Client: The target is gas vesicle synthesis protein GvpO from Haloquadratum walsbyi: MSEENKHEGETETVADTETVEPIGIIEAQECAKTAAEELFDHDFKSVIKAETNDNNEWRAVIELVERRAVPDTQDIIGRYELNLTTTGNVAGYELLERYQRGDMKEEI

The starting nanobody, numbered sequentially, is: QVQLQESGGGLVQAGGSLRLSCVASGRTSGLDLMVWFRQAPGKERKFVAAINSRGTYYAESVKGRFTISRDNAKNTVHLQMNSLKPEDTAVYYCHSHDYEELGEYWGKGTQVTVSS

In silico complex, binder last:
Amino acid sequence: MSEENKHEGETETVADTETVEPIGIIEAQECAKTAAEELFDHDFKSVIKAETNDNNEWRAVIELVERRAVPDTQDIIGRYELNLTTTGNVAGYELLERYQRGDMKEEI
Amino acid sequence: QVQLQESGGGLVQAGGSLRLSCVASGRTSGLDLMVWFRQAPGKERKFVAAINSRGTYYAESVKGRFTISRDNAKNTVHLQMNSLKPEDTAVYYCHSHDYEELGEYWGKGTQVTVSS
């Protein structure tokens, strides 16, 4: 039983001027969650925004439950920016704000 | 309060090595995550390496060349930097997140300059 892949190389290739292929939004969200869970000892809550810049690098805004309280409306939520490379690796992070879960967040 | 103080920066030729240290002082009981960031002139501050109770984590650009380690008895985190490249030239900052008071702490930074 043959397991060899036979490949006859076609010599003609279409030149592609695109040098970098960014990961998609679903993989970027997964990478952001993984990075947050590895770095922080806080429960991951959600990705609330993910977007690329002109260099196909990802900016994800995530939320973590940083302190649990009773009642849970007094939980402290930390909102972080995570910067990811074009392939989804951590390039940086920054705390943006903290708020209590029960407070109404102004939607932007 | 927590204070972070970096040391060990300097000028080194490409291919050389440096060892950075960050000493944490003050109320350190809530500290677990210790992170090195770096910032080149005119650039955004970028993640380099982190250590916490679960392990160590590296940016792809430094993986295999840099090693982060911790001496808990001295409240000190080290960054061993080998095979240095001019692209590693930056101010290196120590950073920590305090899980008890939810504080964010930064050192003043230490300059690393790698010449070709």
């Amino acid at each position: 039983m043959s397991e060899e892949n036979k490949h006859e190389g076609e010599t003609e290739t279409v030149a592609d001027t695109e040098t970098v292929e960014p990961i998609g939004i679903i993989e970027a969200q997964e990478c952001a969650k993984t990075a947050a869970e590895e770095l922080f000892d806080h429960d991951f809550k959600s990705v609330i925004k993910a977007e690329t810049n002109d260099n196909n690098e990802w900016r994800a805004v995530i939320e973590l439950v940083e302190r649990r309280a009773v009642p849970d409306t007094q939980d402290i939520i930390g909102r972080y920016e995570l910067n990811l490379t074009t392939t989804g690796n951590v390039a940086g992070y920054e705390l943006l704000e903290r708020y209590q879960r029960g407070d109404m967040k102004e939607e932007i | 309060q927590v204070q972070l103080q970096e040391s060990g920066g300097g000028l080194v030729q490409a291919g050389g090595s440096l060892r950075l240290s960050c000493v944490a002082s003050g109320r350190t009981s809530g500290l677990d995550l210790m992170v090195w960031f770096r910032q080149a002139p005119g650039k955004e501050r970028k993640f380099v390496a982190a250590i916490n109770s679960r392990g160590t984590y590296y940016a792809e650009s430094v993986k295999g060349r840099f090693t982060i380690s911790r001496d808990n008895a001295k409240n000190t985190v080290h960054l061993q930097m080998n095979s240095l490249k001019p692209e590693d030239t930056a101010v290196y900052y120590c950073h920590s997140h305090d899980y008890e008071e939810l504080g964010e702490y930064w050192g003043k930074g230490t300059q690393v300059t790698v010449s070709s």

Consultant: All structures and binding effects here are computed rather than measured.

Client: Can L33->F with R54->G be regarded as beneficial for engaging the target?

Consultant: No, it is predicted to be highly detrimental, with no reliable docking. The binder's L33, in CDR1, normally rests against target L39 and F40. Its R54, in CDR2, hydrogen-bonds to the backbone of target E37, E38 and F40 and forms a salt bridge with D41. Glycine cannot replace that side chain, though either change could be responsible.

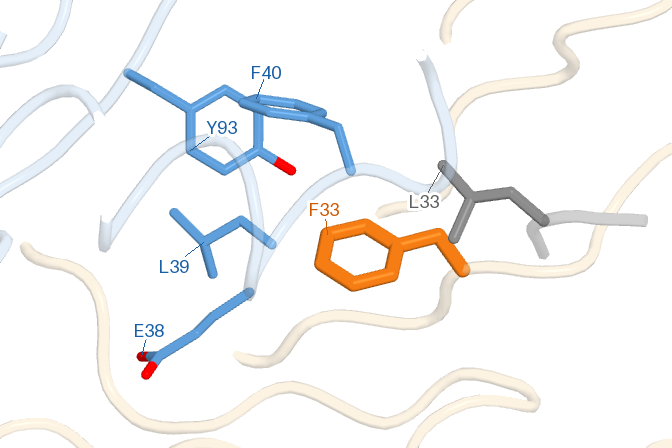
L33->F near target L39 and F40, with the old side chain gray, the new one orange and target residues blue. Only one of the repeated predictions is pictured each time, with dashes for its possible hydrogen bonds; the text goes by what most predictions agree on, which may be fewer bonds.

Client: Tell me if H97->E with Y99->F, both in CDR3, compromises binding.

Consultant: Yes, predicted binding is compromised. E97 trades histidine's contact with target H42 for a hydrogen bond to Y80 and a salt bridge with R98, but approaches the like-charged E66. F99 keeps its packing but lacks the hydroxyl to bond with target D41's backbone. The binder also loses Y57's hydrogen bond to target E38 and E104's salt bridge with target R98.

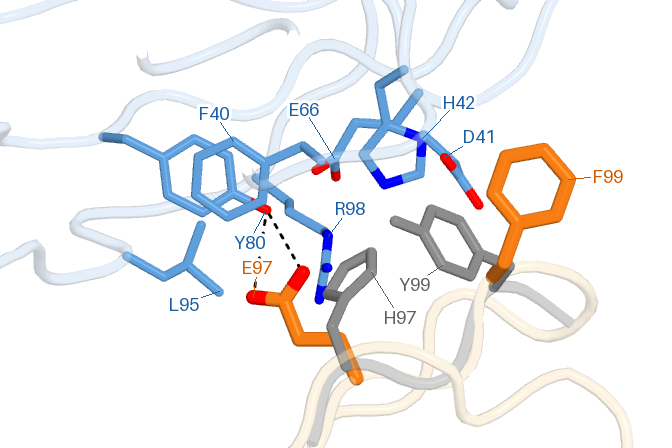
H97->E and Y99->F near target H42, Y80 and R98.

Client: What does A50->L with L102->G do to binding?

Consultant: It greatly weakens predicted binding, leaving no dependable pose. The binder's A50, in CDR2, only grazes target L39. Its L102, in CDR3, lies against target E66, R67, I76 and R98, with a backbone hydrogen bond to R98. Glycine may empty that site, or the added leucine may crowd the interface.

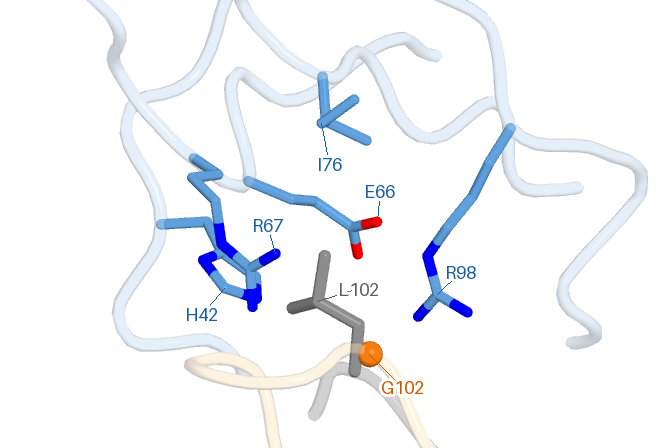
L102->G overlaid on the starting pose, near target I76 and R98.

Client: Is L33->Y with Y99->L beneficial?

Consultant: No, the prediction is far worse, and the complex is uncertain. Tyrosine may be too bulky beside target L39 and F40, while leucine cannot reproduce the binder Y99's hydrogen bond to target D41.

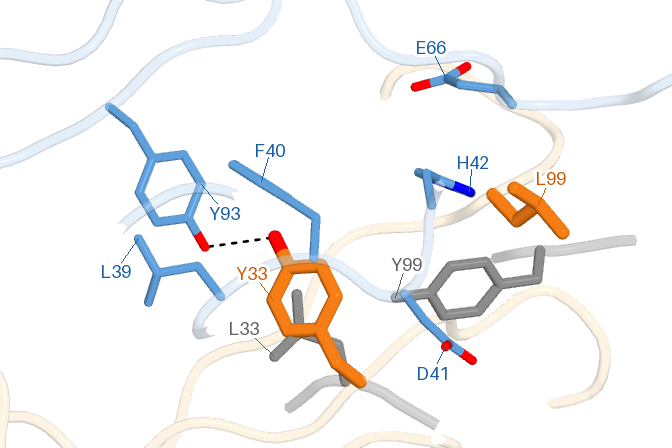
L33->Y and Y99->L near target L39, F40, D41 and H42.

Client: Tell me if R54->T with L102->R compromises binding.

Consultant: Yes, severely in the prediction, which finds no convincing placement. Threonine lacks the reach and charge to pair with target D41, and the new arginine would bring positive charge toward target R67 and R98.

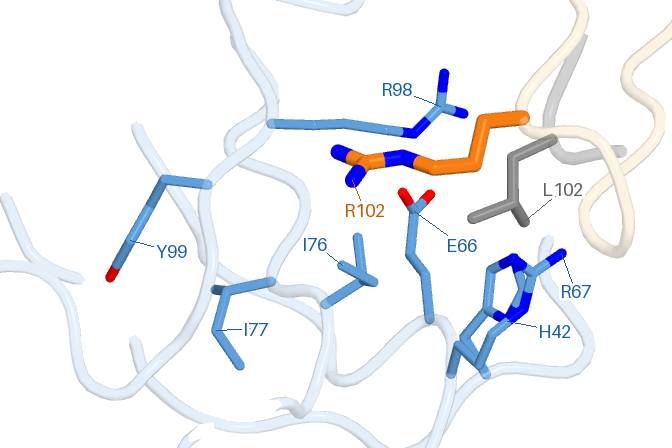
L102->R overlaid on the starting pose, near target R67 and R98.

Client: What does Y57->F with H97->T do?

Consultant: It weakens predicted binding. F57, in CDR2, still covers target E38 and L39 but loses the hydrogen bond to E38's backbone. T97 gives up target H42 and merely brushes R98. The binder's Y99 also loses its hold on target D41's backbone and H42, so the shortfall may be shared between the loops.

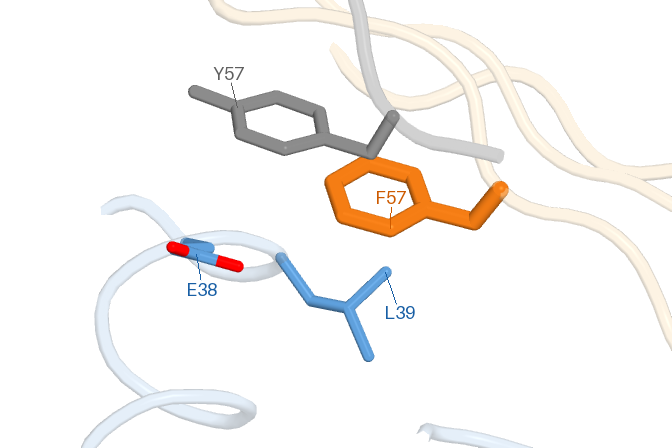
Y57->F beside target E38 and L39.

Client: Can H95->L with L102->E be considered beneficial?

Consultant: No, it is predicted to be very detrimental, with no trustworthy pose. The binder's H95, in CDR3, packs and hydrogen-bonds with target Y93, and leucine cannot make that bond. Glutamate at 102 would put charge beside target E66 and the nonpolar I76.

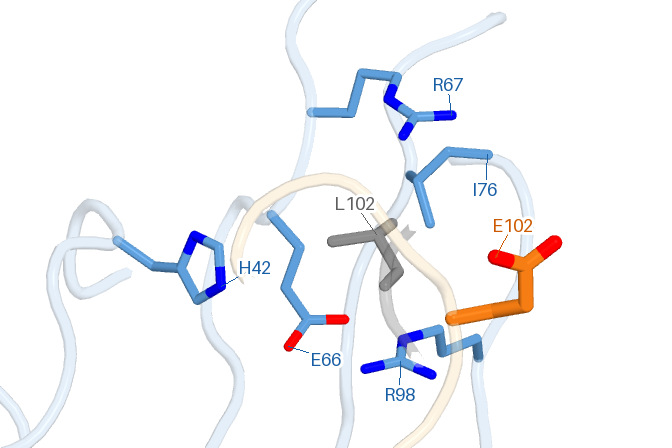
L102->E overlaid on the starting pose, near target E66 and I76.

Client: Does L33->I with L102->F compromise binding?

Consultant: Yes, predicted binding falls sharply and docking is unresolved. Both changes preserve hydrophobicity, so shape may matter: isoleucine branches closer to the backbone beside target L39 and F40, and phenylalanine adds bulk near I76. This step cannot separate them.

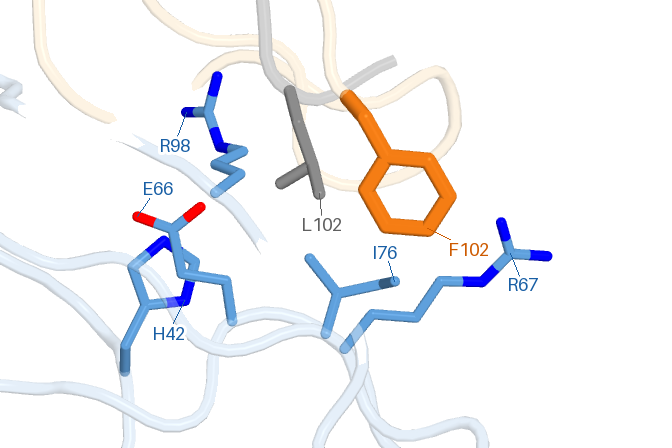
L102->F near target R67, I76 and R98.

Client: What does L33->N with Y57->E do?

Consultant: It greatly weakens modelled binding, and no clear pose emerges. Asparagine would bring a polar group against target L39 and F40, while glutamate might repel target E38.

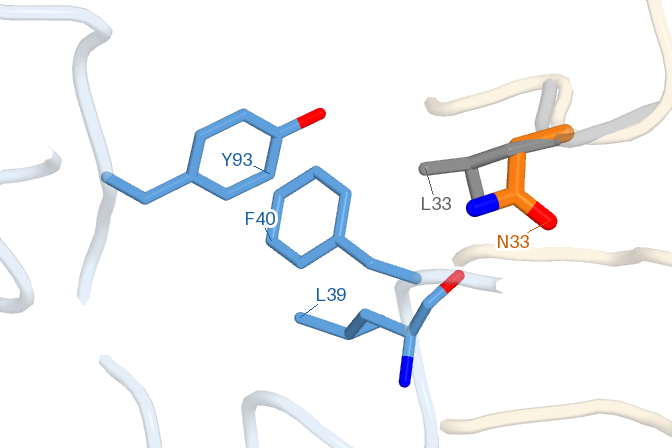
L33->N overlaid on the starting pose, near target L39 and F40.

Client: Is S53->R with L102->E beneficial?

Consultant: No, it is predicted to be strongly detrimental, without a credible complex. The binder's S53, in CDR2, has no consistent target contact to lose. Suspicion therefore falls on glutamate replacing leucine against target I76, although that change is not isolated.

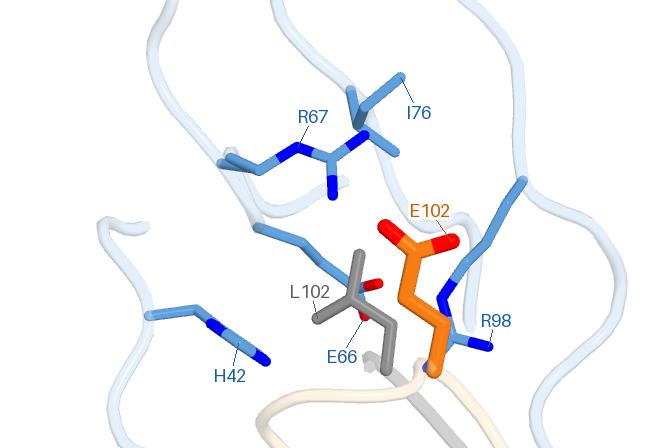
L102->E near target E66, R67, I76 and R98.

Client: Tell me if L33->E with Y57->H compromises binding.

Consultant: Yes, heavily, according to a prediction with no settled pose. Charge probably suits the nonpolar patch at target L39 and F40 poorly, and histidine may not reproduce tyrosine's packing on E38 and L39.

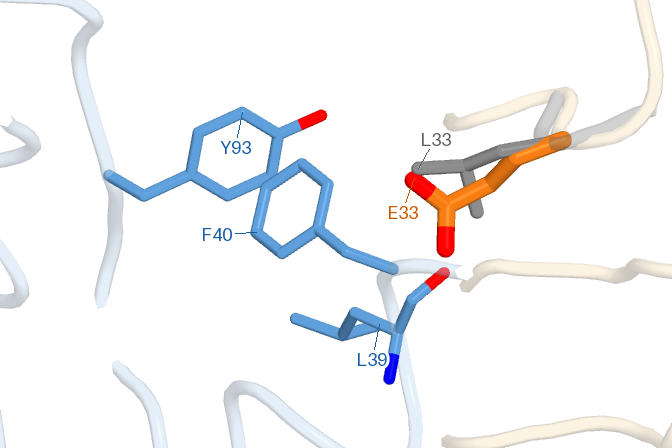
L33->E overlaid on the starting pose, near target L39 and F40.

Client: What does R54->Q with Y99->F do to binding?

Consultant: It weakens predicted binding greatly. Q54 only skims target E37 and E38, losing arginine's hydrogen bonds and salt bridge. F99 packs against target F40, D41 and H42 without its former hydrogen bond. The binder's N52 and Y57 lose their bonds to target L39 and E38 respectively, and its L102 leaves target I76. I infer that R54 helps anchor CDR2.

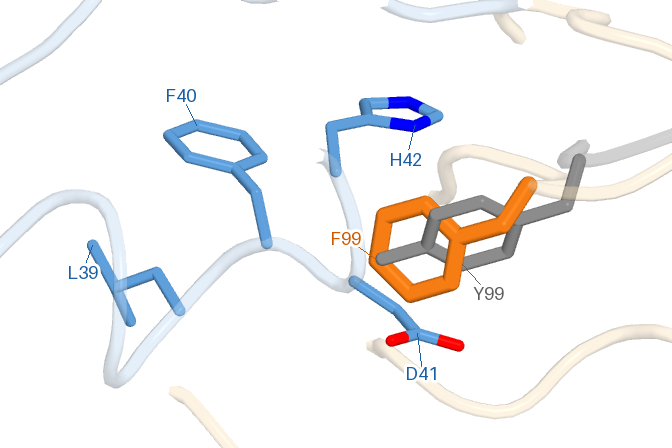
Y99->F near target F40, D41 and H42.

Client: Can Y57->V with L102->F be regarded as beneficial?

Consultant: Yes, it is predicted to be beneficial, and the pair enters the best design so far. V57 still packs against target E38 and L39, without a hydrogen bond. F102 keeps leucine's contacts with target E66, R67, I76 and R98, and its ring may fill that site better. Neither change earns sole credit, but F102's success here casts suspicion on L33->I in the earlier pairing.

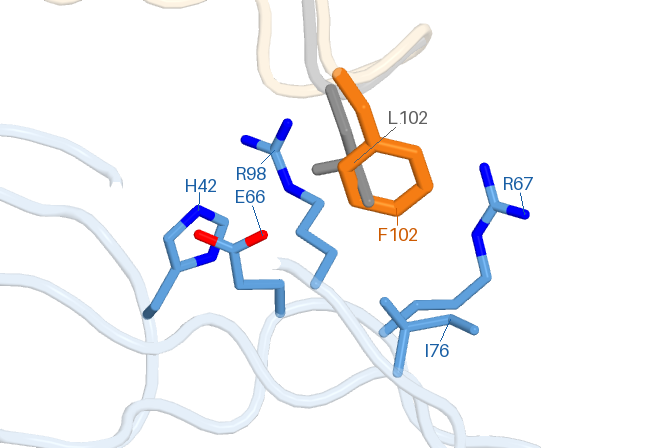
L102->F near target E66, R67, I76 and R98.

Client: On that design, does S53->R with Y99->F compromise binding?

Consultant: No, predicted binding is intact but about the same, so neither is kept. R53 hardly reaches target D41, while F99 leaves D41 and lies against H42 and E66. The binder's H97 drops its bond to target H42 and takes over H95's bond to target Y93, and its F102 loses target E66. The rearrangements appear to balance out.

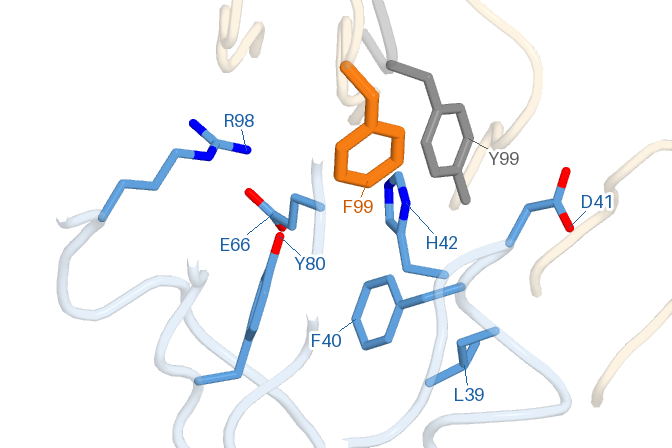
Y99->F near target D41, H42 and E66.

Client: What does Y99->I with F102->W do?

Consultant: It weakens predicted binding. I99 touches only target H42, losing D41. W102 retains target R67 and R98 but loses E66 and I76, suggesting the larger ring fits less well. The binder's H97 bond to target H42 and E104 salt bridge with target R98 also disappear.

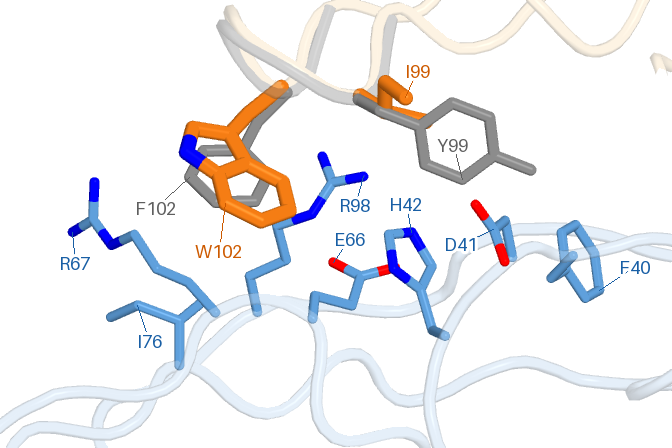
Y99->I and F102->W near target H42, R67, I76 and R98.

Client: Is H97->E with Y99->F beneficial with V57 and F102 present?

Consultant: Yes, here it is predicted to be beneficial, and both join the best design so far. E97 again exchanges target H42 for bonds with Y80 and R98, despite nearby E66. F99 leaves target D41 and nestles against F40, H42 and E66. The binder loses L33's contact with target L39, H95's bond to target Y93 and F102's backbone bond to target R98. The same pair hurts the starting design, so its value depends on the surrounding sequence; F99's different packing may contribute.

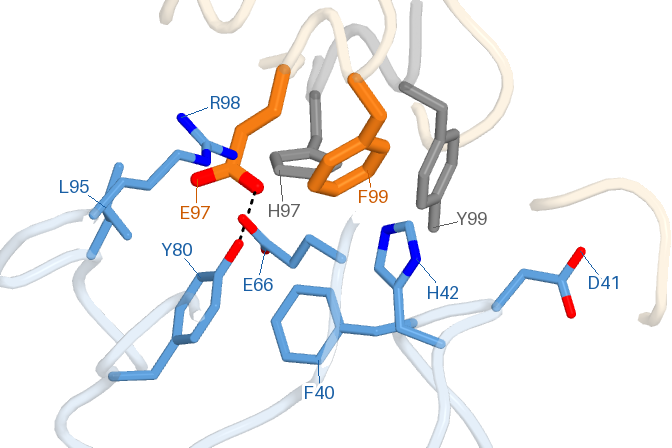
H97->E and Y99->F near target F40, H42, E66, Y80 and R98.

Client: Tell me if V35->T with A59->E compromises binding.

Consultant: Yes, predicted binding is compromised. T35, in CDR1, keeps valine's packing on target Y93 and adds a hydrogen bond. E59, in CDR2, only grazes target V90, as alanine does. The binder regains L33's contact with target L39 and F102's bond to target R98, while its F99 loses target E66. These contacts do not readily explain the decline.

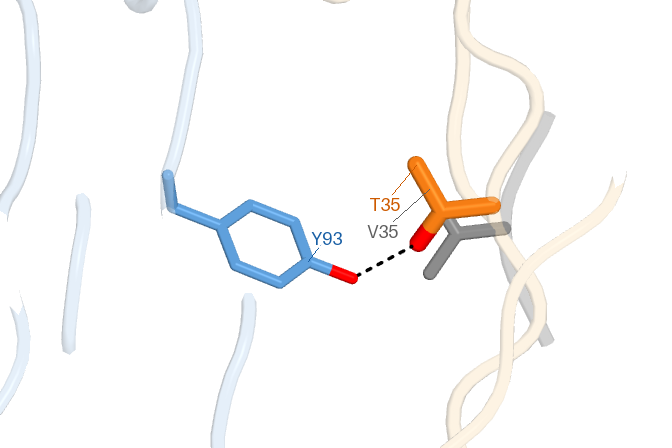
V35->T beside target Y93.

Client: What does V57->L with F102->W do?

Consultant: It greatly weakens predicted binding. L57 meets target E38 and L39 as valine does. W102 loses target E66 but bonds to R98 through its backbone. The binder's L33 regains target L39, but its F99 loses target E66 and its E100 loses a backbone hydrogen bond to target R67. Tryptophan may displace CDR3, though leucine could share the blame.

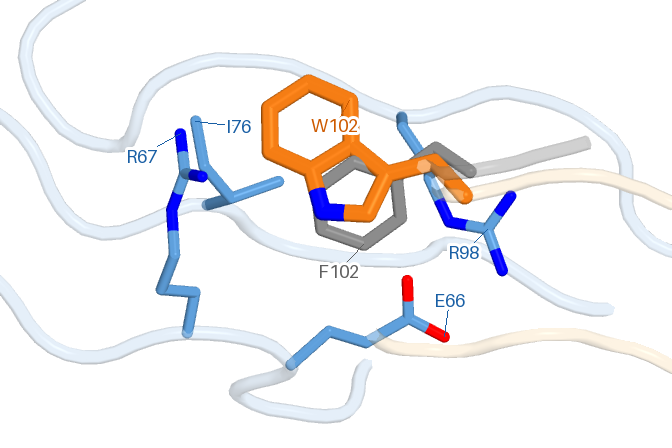
F102->W near target E66, R67, I76 and R98.

Client: Can E101->V with G103->A be regarded as beneficial?

Consultant: Yes, it is predicted to be beneficial, and both are kept. Binder position 101 has no persistent target contact before or after, and A103 adds only a faint touch on target R98. Contacts explain little here; alanine might stiffen CDR3, or removing a negative charge might help against this acidic target.

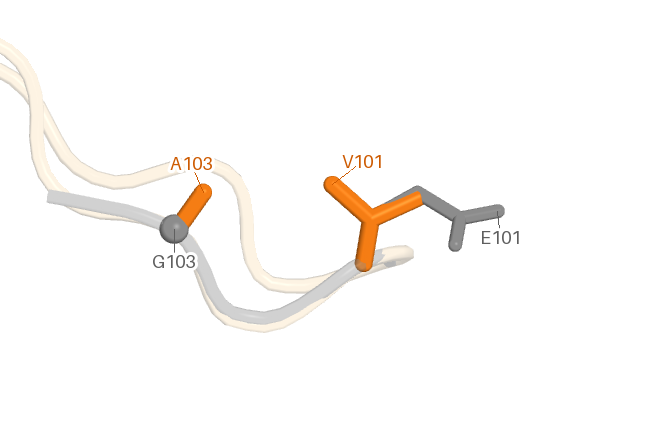
E101->V and G103->A, with no target residue close enough to draw.

Client: Which design is best overall?

Consultant: The one combining Y57->V, H97->E, Y99->F, E101->V, L102->F and G103->A. Its predicted binding is far better than the start's, with a confidently modelled interface: QVQLQESGGGLVQAGGSLRLSCVASGRTSGLDLMVWFRQAPGKERKFVAAINSRGTVYAESVKGRFTISRDNAKNTVHLQMNSLKPEDTAVYYCHSEDFEVFAEYWGKGTQVTVSS

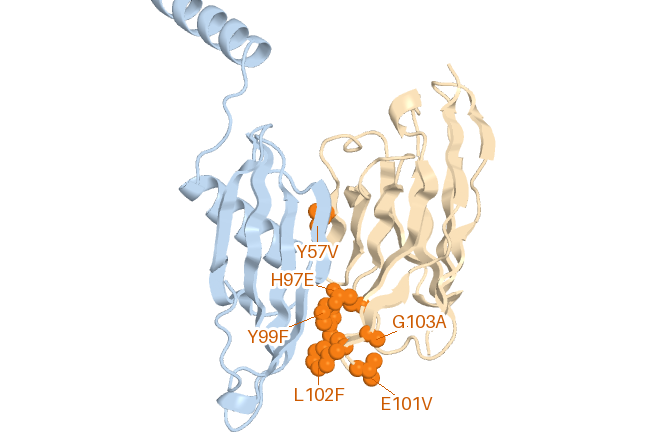
The final complex, with the target pale blue, the binder pale orange and changed side chains as orange spheres.

Client: What does this target want from a binder?

Consultant: Along the target's E37 to D41 stretch, the predictions favor binder R54 for backbone hydrogen bonds and the salt bridge, N52 for further backbone bonds, and nonpolar L33 and V57 for packing. The binder's V35, F37 and F47 cover target Y93, with F47 also bonding backbone to backbone with target A91.

In CDR3, they favor phenylalanine at 102 against target R67, I76 and R98. With that and V57 in place, they favor acidic E97 toward target Y80 and R98, together with aromatic F99 against target F40, H42 and E66. The small nonpolar pair V101 and A103 helps with little direct contact.

They disfavor replacing binder L33 or R54, aliphatic residues at 99, and glycine, charge or tryptophan at 102. Every step pairs two changes, so these individual preferences remain inferences.